# Shaping a nanobody against a polyketide cyclase

The target is a polyketide cyclase from Thermodesulfobacteriota, possibly one domain of a larger protein. Its binding site combines strands bearing hydrophobic side chains, neighboring loops and part of a helix.

Target sequence: MSPPRGFSKRLDAAGGHVWRLITDTRSWPHWGPSVRAVDCGDRFIHAGSSGRILTPIGIWVPFSAETFDPGRYWDWRVGGLAATGHRVAPIGPNRCRLTFTVPAWAFGYGLVCRLALNRIDRWLAQAGNRYGG

Starting nanobody (VHH) sequence: EVQLLESGGGEVQPGGSLRLSCAASGFTFSNYVMSWYRQAPGKQREWVSVINVGGRTNYAESVKGRFTISRDNAKNTLYLQMSSLRAEDTAVYYCARVDFSAGLGMIYSWGQGTLVTVKP

The predicted pose of the binder on its target:
């Protein structure tokens, strides 16, 4: 039994700002390469949130938040399968580490995780001062 | 080449039972996550159930407690035992091999489907 593989990036943003971004379902299609659209009644996910995502191949697939530790960690199921985990760890007042974990059945998903992390980093660099309200 | 052939569909009264089978060939069946989807007329294809390589299962909320997915790796066959059937379960049921593409994420190989009709 191996621990899940994790892919991390240091971000020049406060942990709380990153947390708000990754839980905001309206943001997912902009940084999540596997998400073209989201149909969810909750804008910001929380414990028990569920909805559907449109995958790149054009199929709507249900999701549900499984583990949800506010401000720190969440993971989900997609199509009934364990999917990515998402952990935010502050490393300074304006810096944090964002980690995505890959489920065992989807080895090789690390490329998608790295792309998502790079997109989030780019997003924060472009829009960080506008979300400061 | 991957071949998935569903069978066991038919007409049934509400509250009845059916067992669907999916015969698989052209790949090492025991190495793959397998799933059932269904599509009612005029609706989008929807997820029903999944079974992973280790035999762990999960179900859509609408079918929990009524449907049971299982696999027989020696016979290369996926099953869906359906009980307490309702009119809203009427659909074409598809066997799916779940796979992964680095460019597209989750991808599927589909069977041709088997029709289940639950009379109103």
């Amino acid at each position: 039994m191996s621990p899940p593989r994790g892919f991390s990036k240091r971000l020049d943003a406060a942990g709380g700002h990153v947390w708000r971004l990754i839980t905001d379902t309206r943001s997912w299609p902009h940084w999540g390469p596997s998400v073209r659209a989201v149909d969810c009644g909750d804008r910001f996910i929380h414990a028990g949130s569920s909805g559907r995502i449109l995958t790149p191949i054009g199929i709507w697939v249900p999701f549900s938040a499984e583990t949800f530790d506010p401000g720190r960690y969440w993971d989900w199921r997609v199509g009934g399968l364990a999917a990515t985990g998402h952990r935010v760890a502050p490393i300074g007042p304006n810096r944090c580490r964002l980690t995505f974990t890959v489920p065992a059945w989807a080895f090789g998903y690390g490329l998608v995780c790295r792309l998502a992390l790079n997109r989030i980093d780019r997003w924060l660099a472009q829009a960080g001062n506008r979300y400061g309200g | 080449e991957v071949q998935l052939l569903e069978s066991g569909g038919g007409e049934v009264q509400p509250g009845g039972s059916l067992r669907l089978s999916c015969a698989a060939s052209g790949f090492t069946f025991s190495n793959y996550v397998m799933s059932w989807y269904r599509q009612a007329p005029g609706k989008q294809r929807e997820w029903v159930s999944v079974i992973n390589v280790g035999g762990r299962t999960n179900y859509a909320e609408s079918v929990k407690g009524r449907f049971t997915i299982s696999r027989d790796n020696a016979k290369n066959t996926l099953y869906l035992q359906m009980s307490s059937l309702r009119a809203e379960d009427t659909a074409v049921y598809y066997c799916a091999r779940v796979d992964f593409s680095a460019g597209l994420g989750m991808i599927y190989s589909w069977g041709q489907g088997t029709l289940v009709t639950v009379k109103p």

Residues are numbered sequentially along each chain, without an antibody numbering scheme. At the start, the binder's CDR1 and CDR2 loops sit around target G80 and L81, while CDR3 spans from target I57 and I59 to W105 and Y109.

All structures here are computer models, and every effect on binding is predicted from them rather than measured. Each design makes substitutions in the current lead, the best binder so far, and is compared with it.

## CDR3 against the strands and loops

What happens when M106F puts a ring into CDR3? The design comes out behind in the prediction, so methionine stays. Binder M106 rests against target V78 and W105, whereas the phenylalanine variant has no reliable pose. A rigid ring may fit this spot less easily than a flexible chain.

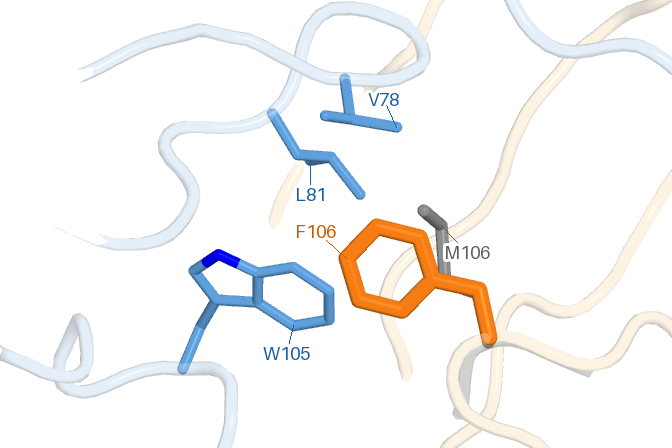
M106F beside target V78, L81 and W105, with the old side chain in gray, the new one in orange and target residues in blue. Each close-up shows one of several predicted models, with close polar atoms joined by dashes; the discussion ignores those that don't recur across predictions.

How does Y108L, further along CDR3, fare? Predicted binding is far weaker, and the substitution is dropped. The binder's tyrosine lies against target I57 and I59, but the model cannot place the leucine variant with confidence. Hydrophobicity alone may be a poor replacement for a broad aromatic face.

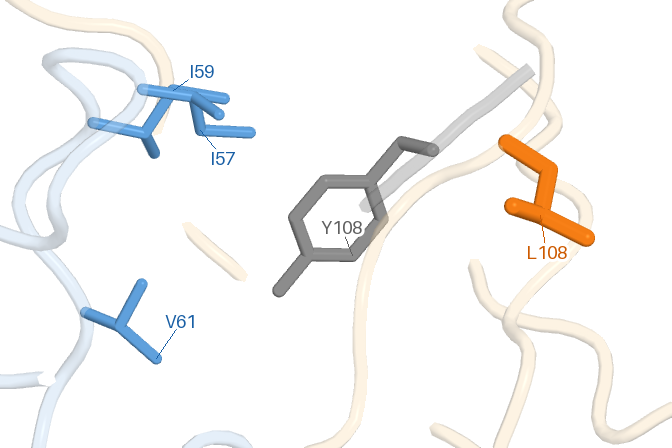
Y108L, laid onto the earlier design's pose, with target I57, I59 and V61.

What does G105P do to the same loop? It is computed to be strongly unfavorable. Binder G105 only grazes target S34 and Y109, so there is little contact to lose, yet no dependable pose emerges with proline. Perhaps the loop needs a backbone shape that glycine allows. The starting design remains the current lead.

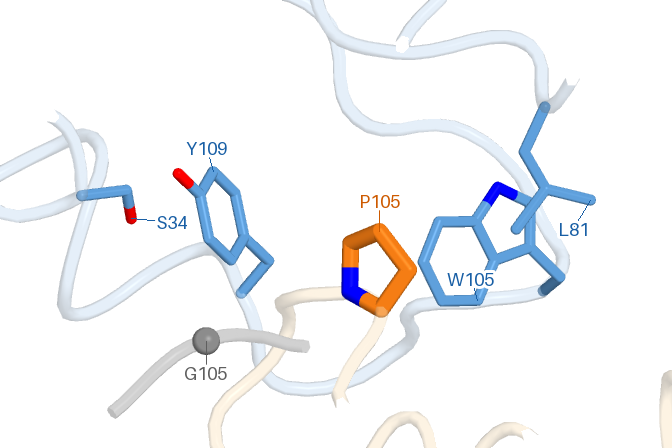
G105P near target S34, L81, W105 and Y109.

## Around target L81 and I59

What about V33P in CDR1 together with N52E in CDR2? This design comes out far ahead in the prediction and becomes the current lead. Binder P33 keeps valine's contact with target L81 and also reaches W105. Where binder N52 had no steady partner, E52 forms a salt bridge with target R77 and leans on L81.

Elsewhere, binder V98 gains contact with target L81, while binder F100 loses target G108. Charge pairing and fuller packing around the leucine are both plausible reasons, but neither substitution can take the credit alone.

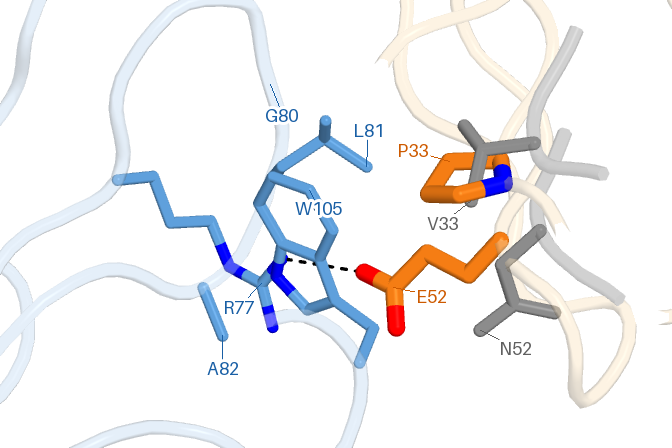
V33P and N52E with target R77, G80, L81, A82 and W105.

How does the larger ring of Y108W compare in CDR3? Predicted binding is stronger, and tryptophan is carried forward. It keeps tyrosine's contacts with target I57 and I59 and extends to T55 and V61. The wider ring probably covers more of this largely nonpolar strand surface.

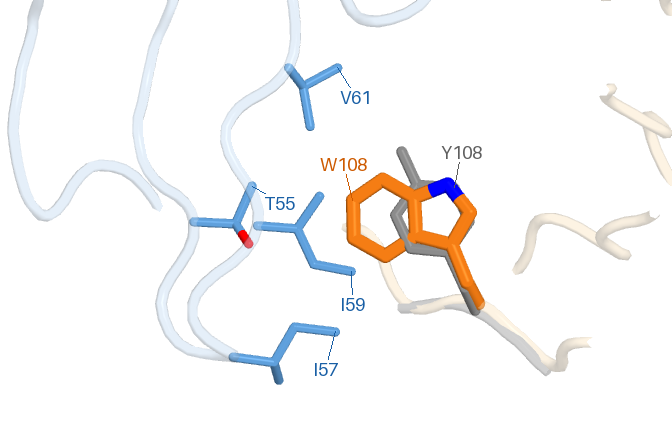
Y108W against target T55, I57, I59 and V61.

## Along CDR2 and CDR3

What follows from pairing N58L in CDR2 with S101P in CDR3? By the model, the design is much less likely to bind, and both are discarded. Binder L58 still touches target G80 but cannot make asparagine's hydrogen bond to its backbone. Binder S101 only brushed target V112, whereas P101 meets target Y109.

The pose also shifts: binder R56 loses its salt bridge to target E66, and binder F100 and A102 leave target A106 and L111, respectively. The missing hydrogen bond, a stiffer loop or both could be responsible.

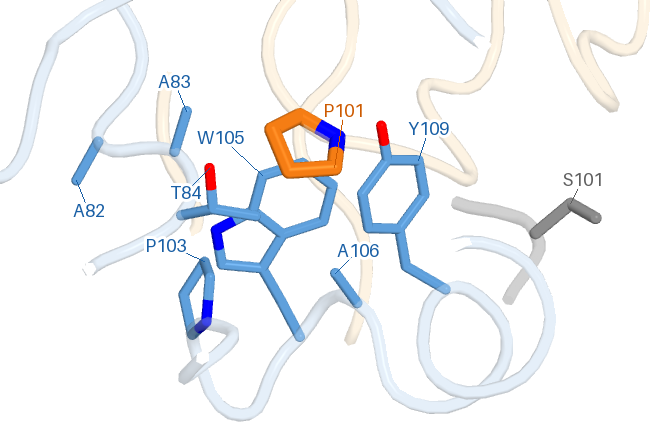
S101P, with the old binder laid onto the new pose, near target residues including W105, A106 and Y109.

Do L104Y and W108F, both in CDR3, change the picture? Predicted binding is about the same, so the current lead stands. Binder L104 skims target S34, P56 and I57, while Y104 settles against that isoleucine. Binder F108 gives up target T55 but holds I57, I59 and V61. A smaller aromatic ring seems adequate, although the two effects could offset each other.

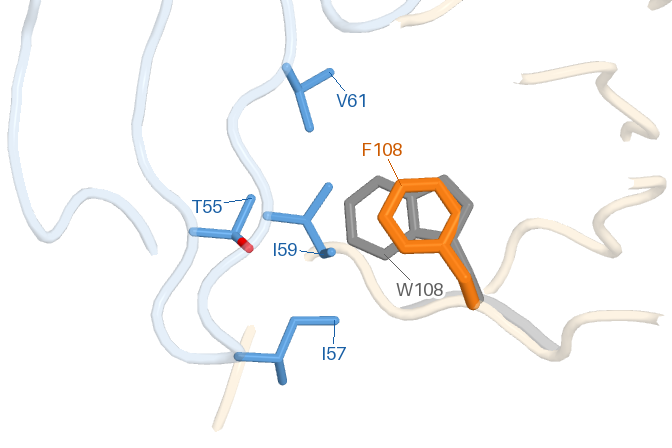
W108F alongside target T55, I57, I59 and V61.

What if M106L puts a branched chain in CDR3? The design comes out about level in the prediction and is not adopted. Leucine keeps target V78, loses W105 and makes a backbone hydrogen bond with target S34. Binder Q44 also loses its hydrogen bond to target R52. Taken with M106F, this suggests that aliphatic chains suit the position better than a ring.

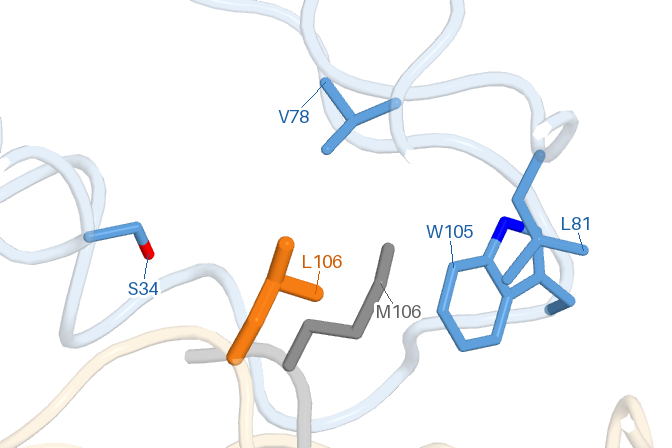
M106L among target S34, V78, L81 and W105.

How do E52A in CDR2 and F100Y in CDR3 work together? The pair is computed to be unfavorable and is set aside. Alanine removes the salt bridge with target R77 and hardly reaches L81. Binder F100, which touches target A106, G108 and Y109 in the current lead, gives way to a tyrosine against W105, A106 and Y109.

Binder R56 also loses its bridge to target E66, and binder M106 parts from target W105. Weaker charge pairing is a reasonable explanation, but the tyrosine's share cannot be separated out.

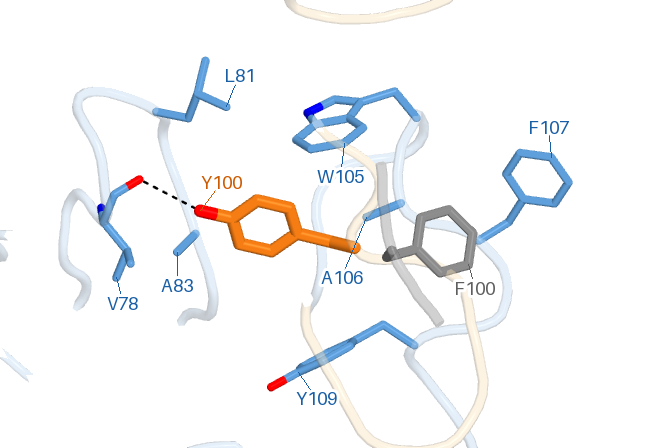
F100Y with target residues including W105, A106, F107 and Y109.

## Nonpolar contacts at target L81 and I57

What does a charge in CDR1, through P33E, bring? Predicted binding is weaker, so proline stays. Both side chains contact target L81 and W105, and the contacts alone do not explain the difference. One possibility is the cost of drawing a carboxylate out of water beside nonpolar groups.

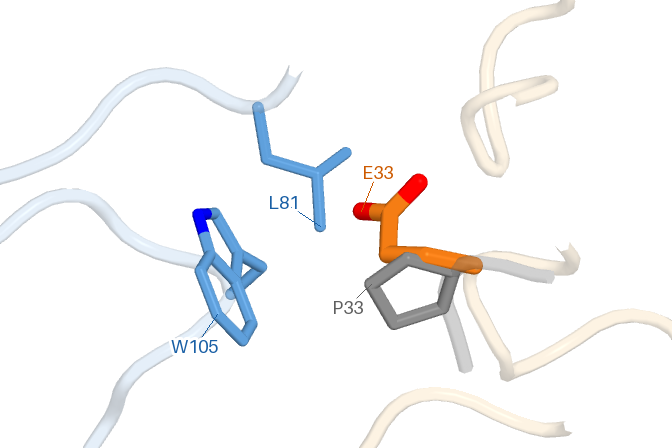
P33E next to target L81 and W105.

How does L104Y behave on its own? The design is about as likely to bind as the current lead, by the model, and leucine is retained. Tyrosine again replaces glancing contacts at target S34, P56 and I57 with firmer packing on I57. Its neutrality here suggests that W108F was also close to neutral in the earlier pair.

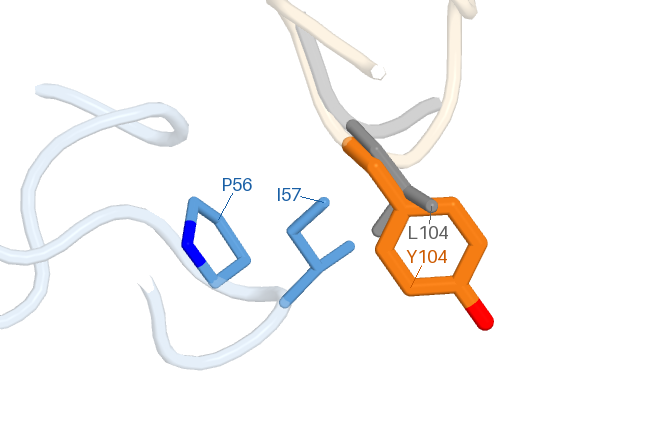
L104Y beside target P56 and I57.

What is the effect of V50W in CDR2? It comes out far behind in the prediction and is rejected. The binder's valine fits against target G80 and L81, while tryptophan yields no trustworthy pose. The binder lies close to the target backbone here, probably leaving too little room for a double ring.

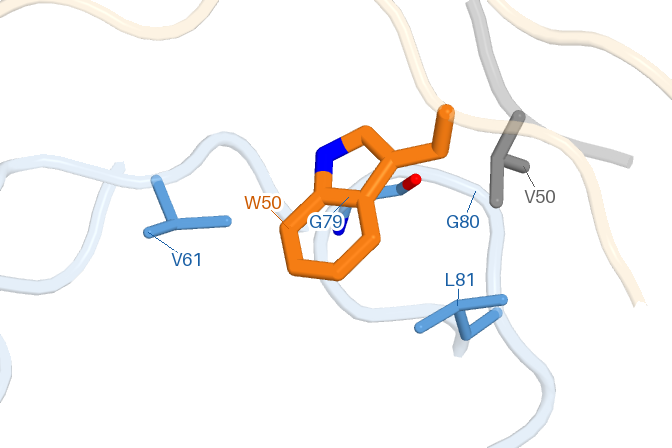
V50W with target V61, G79, G80 and L81.

## From the target's helix to R77

What happens when F100N makes this CDR3 position polar? By the model, the design is less likely to bind, and the current lead is unchanged. Phenylalanine lies against target A106, G108 and Y109. Asparagine instead touches target W105 and F107, with a hydrogen bond between its backbone and that of G108.

Other contacts rearrange too. Binder L104 gains target T84 and Y109, binder M106 trades target V78 for T55, and binder R56 and A102 lose target E66 and L111, respectively. The new hydrogen bond apparently does not make up for the disturbed nonpolar fit.

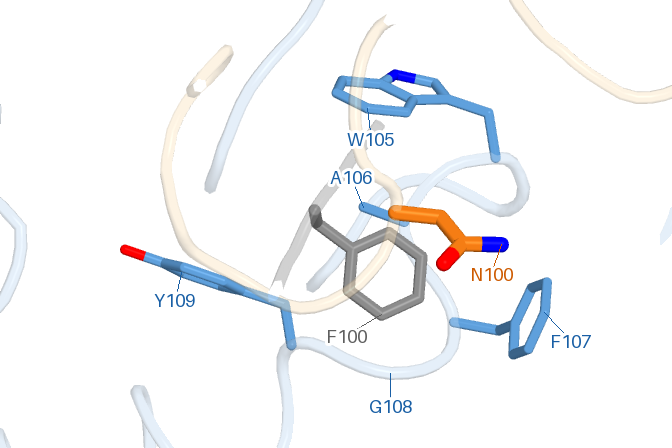
F100N along the target stretch from W105 to Y109.

And E52Y in CDR2 combined with G105A in CDR3? Predicted binding is much weaker, so neither is kept. Tyrosine removes the charge that paired with target R77, and alanine adds a methyl group where glycine lightly touched target S34, Y109 and V112. With no reliable pose, the cause remains open and could lie at either position.

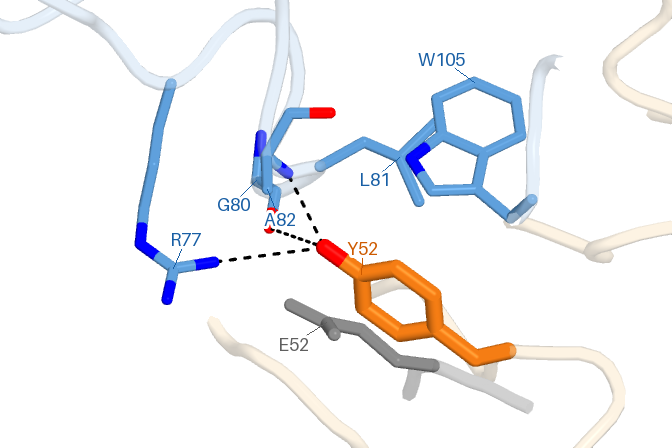
E52Y near target R77, G80, L81, A82 and W105.

Does removing a CDR3 charge with D99G matter? The substitution is computed to be roughly neutral and is not carried forward. Both aspartate and glycine make only marginal contact with target W105, so this side chain seems to add little to the interface.

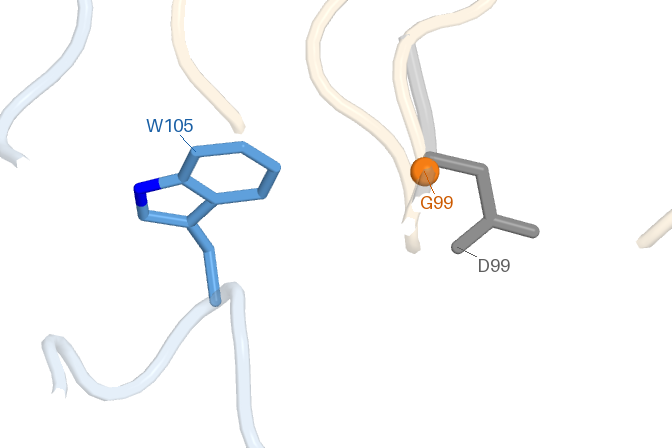
D99G beside target W105.

How does R56K, exchanging one positive residue for another in CDR2, turn out? Predicted binding is essentially unchanged, and arginine remains. Lysine loses the salt bridge with target E66 and the packing against R77, while staying near that residue's like charge. Binder Q44 also loses its hydrogen bond to target R52. These contacts appear dispensable.

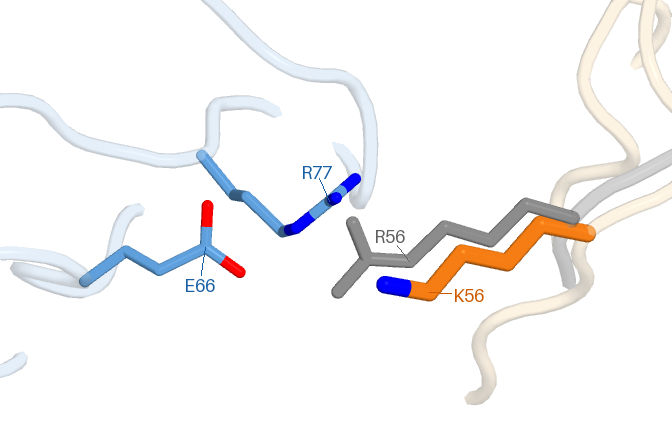
R56K with target E66 and R77.

What about an aromatic residue there, R56W? This design comes out behind in the prediction and is dropped. Tryptophan gives up arginine's contacts with target E66 and R77 and finds no stable partner. Since lysine loses the salt bridge without a penalty, the cost may come from removing the positive charge altogether or leaving a large ring unpartnered.

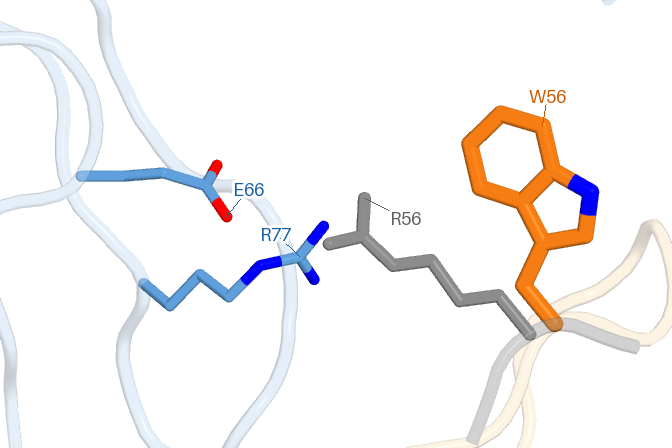
R56W with target E66 and R77.

Where does F100I, replacing a CDR3 ring with a branched chain, lead? It is computed to be favorable, and the design becomes the current lead. Isoleucine keeps target A106, G108 and Y109 and adds W105. Binder L104 gains a backbone hydrogen bond with target S34, though binder A102 loses target L111.

Tyrosine and asparagine also reached target W105, so that contact alone is unlikely to explain the gain. A compact, wholly nonpolar chain may simply fit better where the target's loop meets its helix.

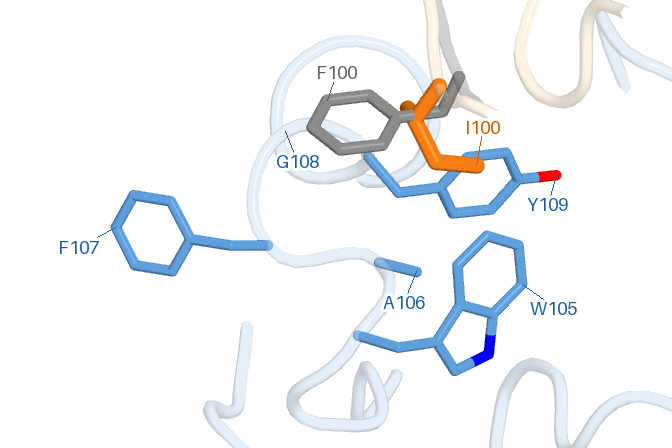
F100I against the target stretch from W105 to Y109.

## The whole interface

The best design overall carries V33P, N52E, F100I and Y108W. Its predicted binding is far stronger than that of the starting nanobody, and its interface is modeled with confidence.

Final sequence: EVQLLESGGGEVQPGGSLRLSCAASGFTFSNYPMSWYRQAPGKQREWVSVIEVGGRTNYAESVKGRFTISRDNAKNTLYLQMSSLRAEDTAVYYCARVDISAGLGMIWSWGQGTLVTVKP

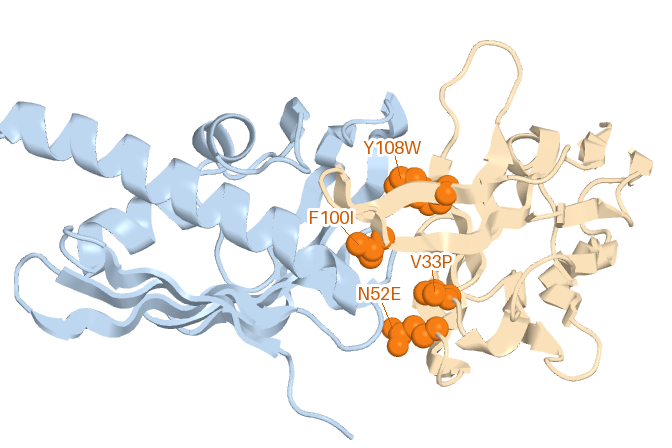
The final complex, with the target in pale blue, the binder in pale orange and the side chains that differ from the start as orange spheres.

## What this target wants from a binder

The predictions favor compact nonpolar side chains around target L81 and W105. Binder P33 and V98 touch both, V50 covers target G80 and L81, and I100 extends the packing from target W105 to the helix. Binder position 106 takes methionine or leucine against target V78.

On the strand surface at target I57, I59 and V61, the model prefers an aromatic residue at binder position 108: tryptophan, or possibly phenylalanine. It also favors glutamate at binder position 52, facing target R77, although that position is only ever changed alongside another. The binder's framework contributes W47 against target P62, G79 and G80, and W110 against target I59, but neither is varied.

Binder positions 99 and 104 tolerate the substitutions tried, and 56 accepts arginine or lysine. The predictions argue against tryptophan at binder positions 50 and 56, glutamate at 33, asparagine at 100, phenylalanine at 106 and leucine at 108. They also favor keeping glycine at binder position 105, where a residue that scarcely meets the target may still shape the loop.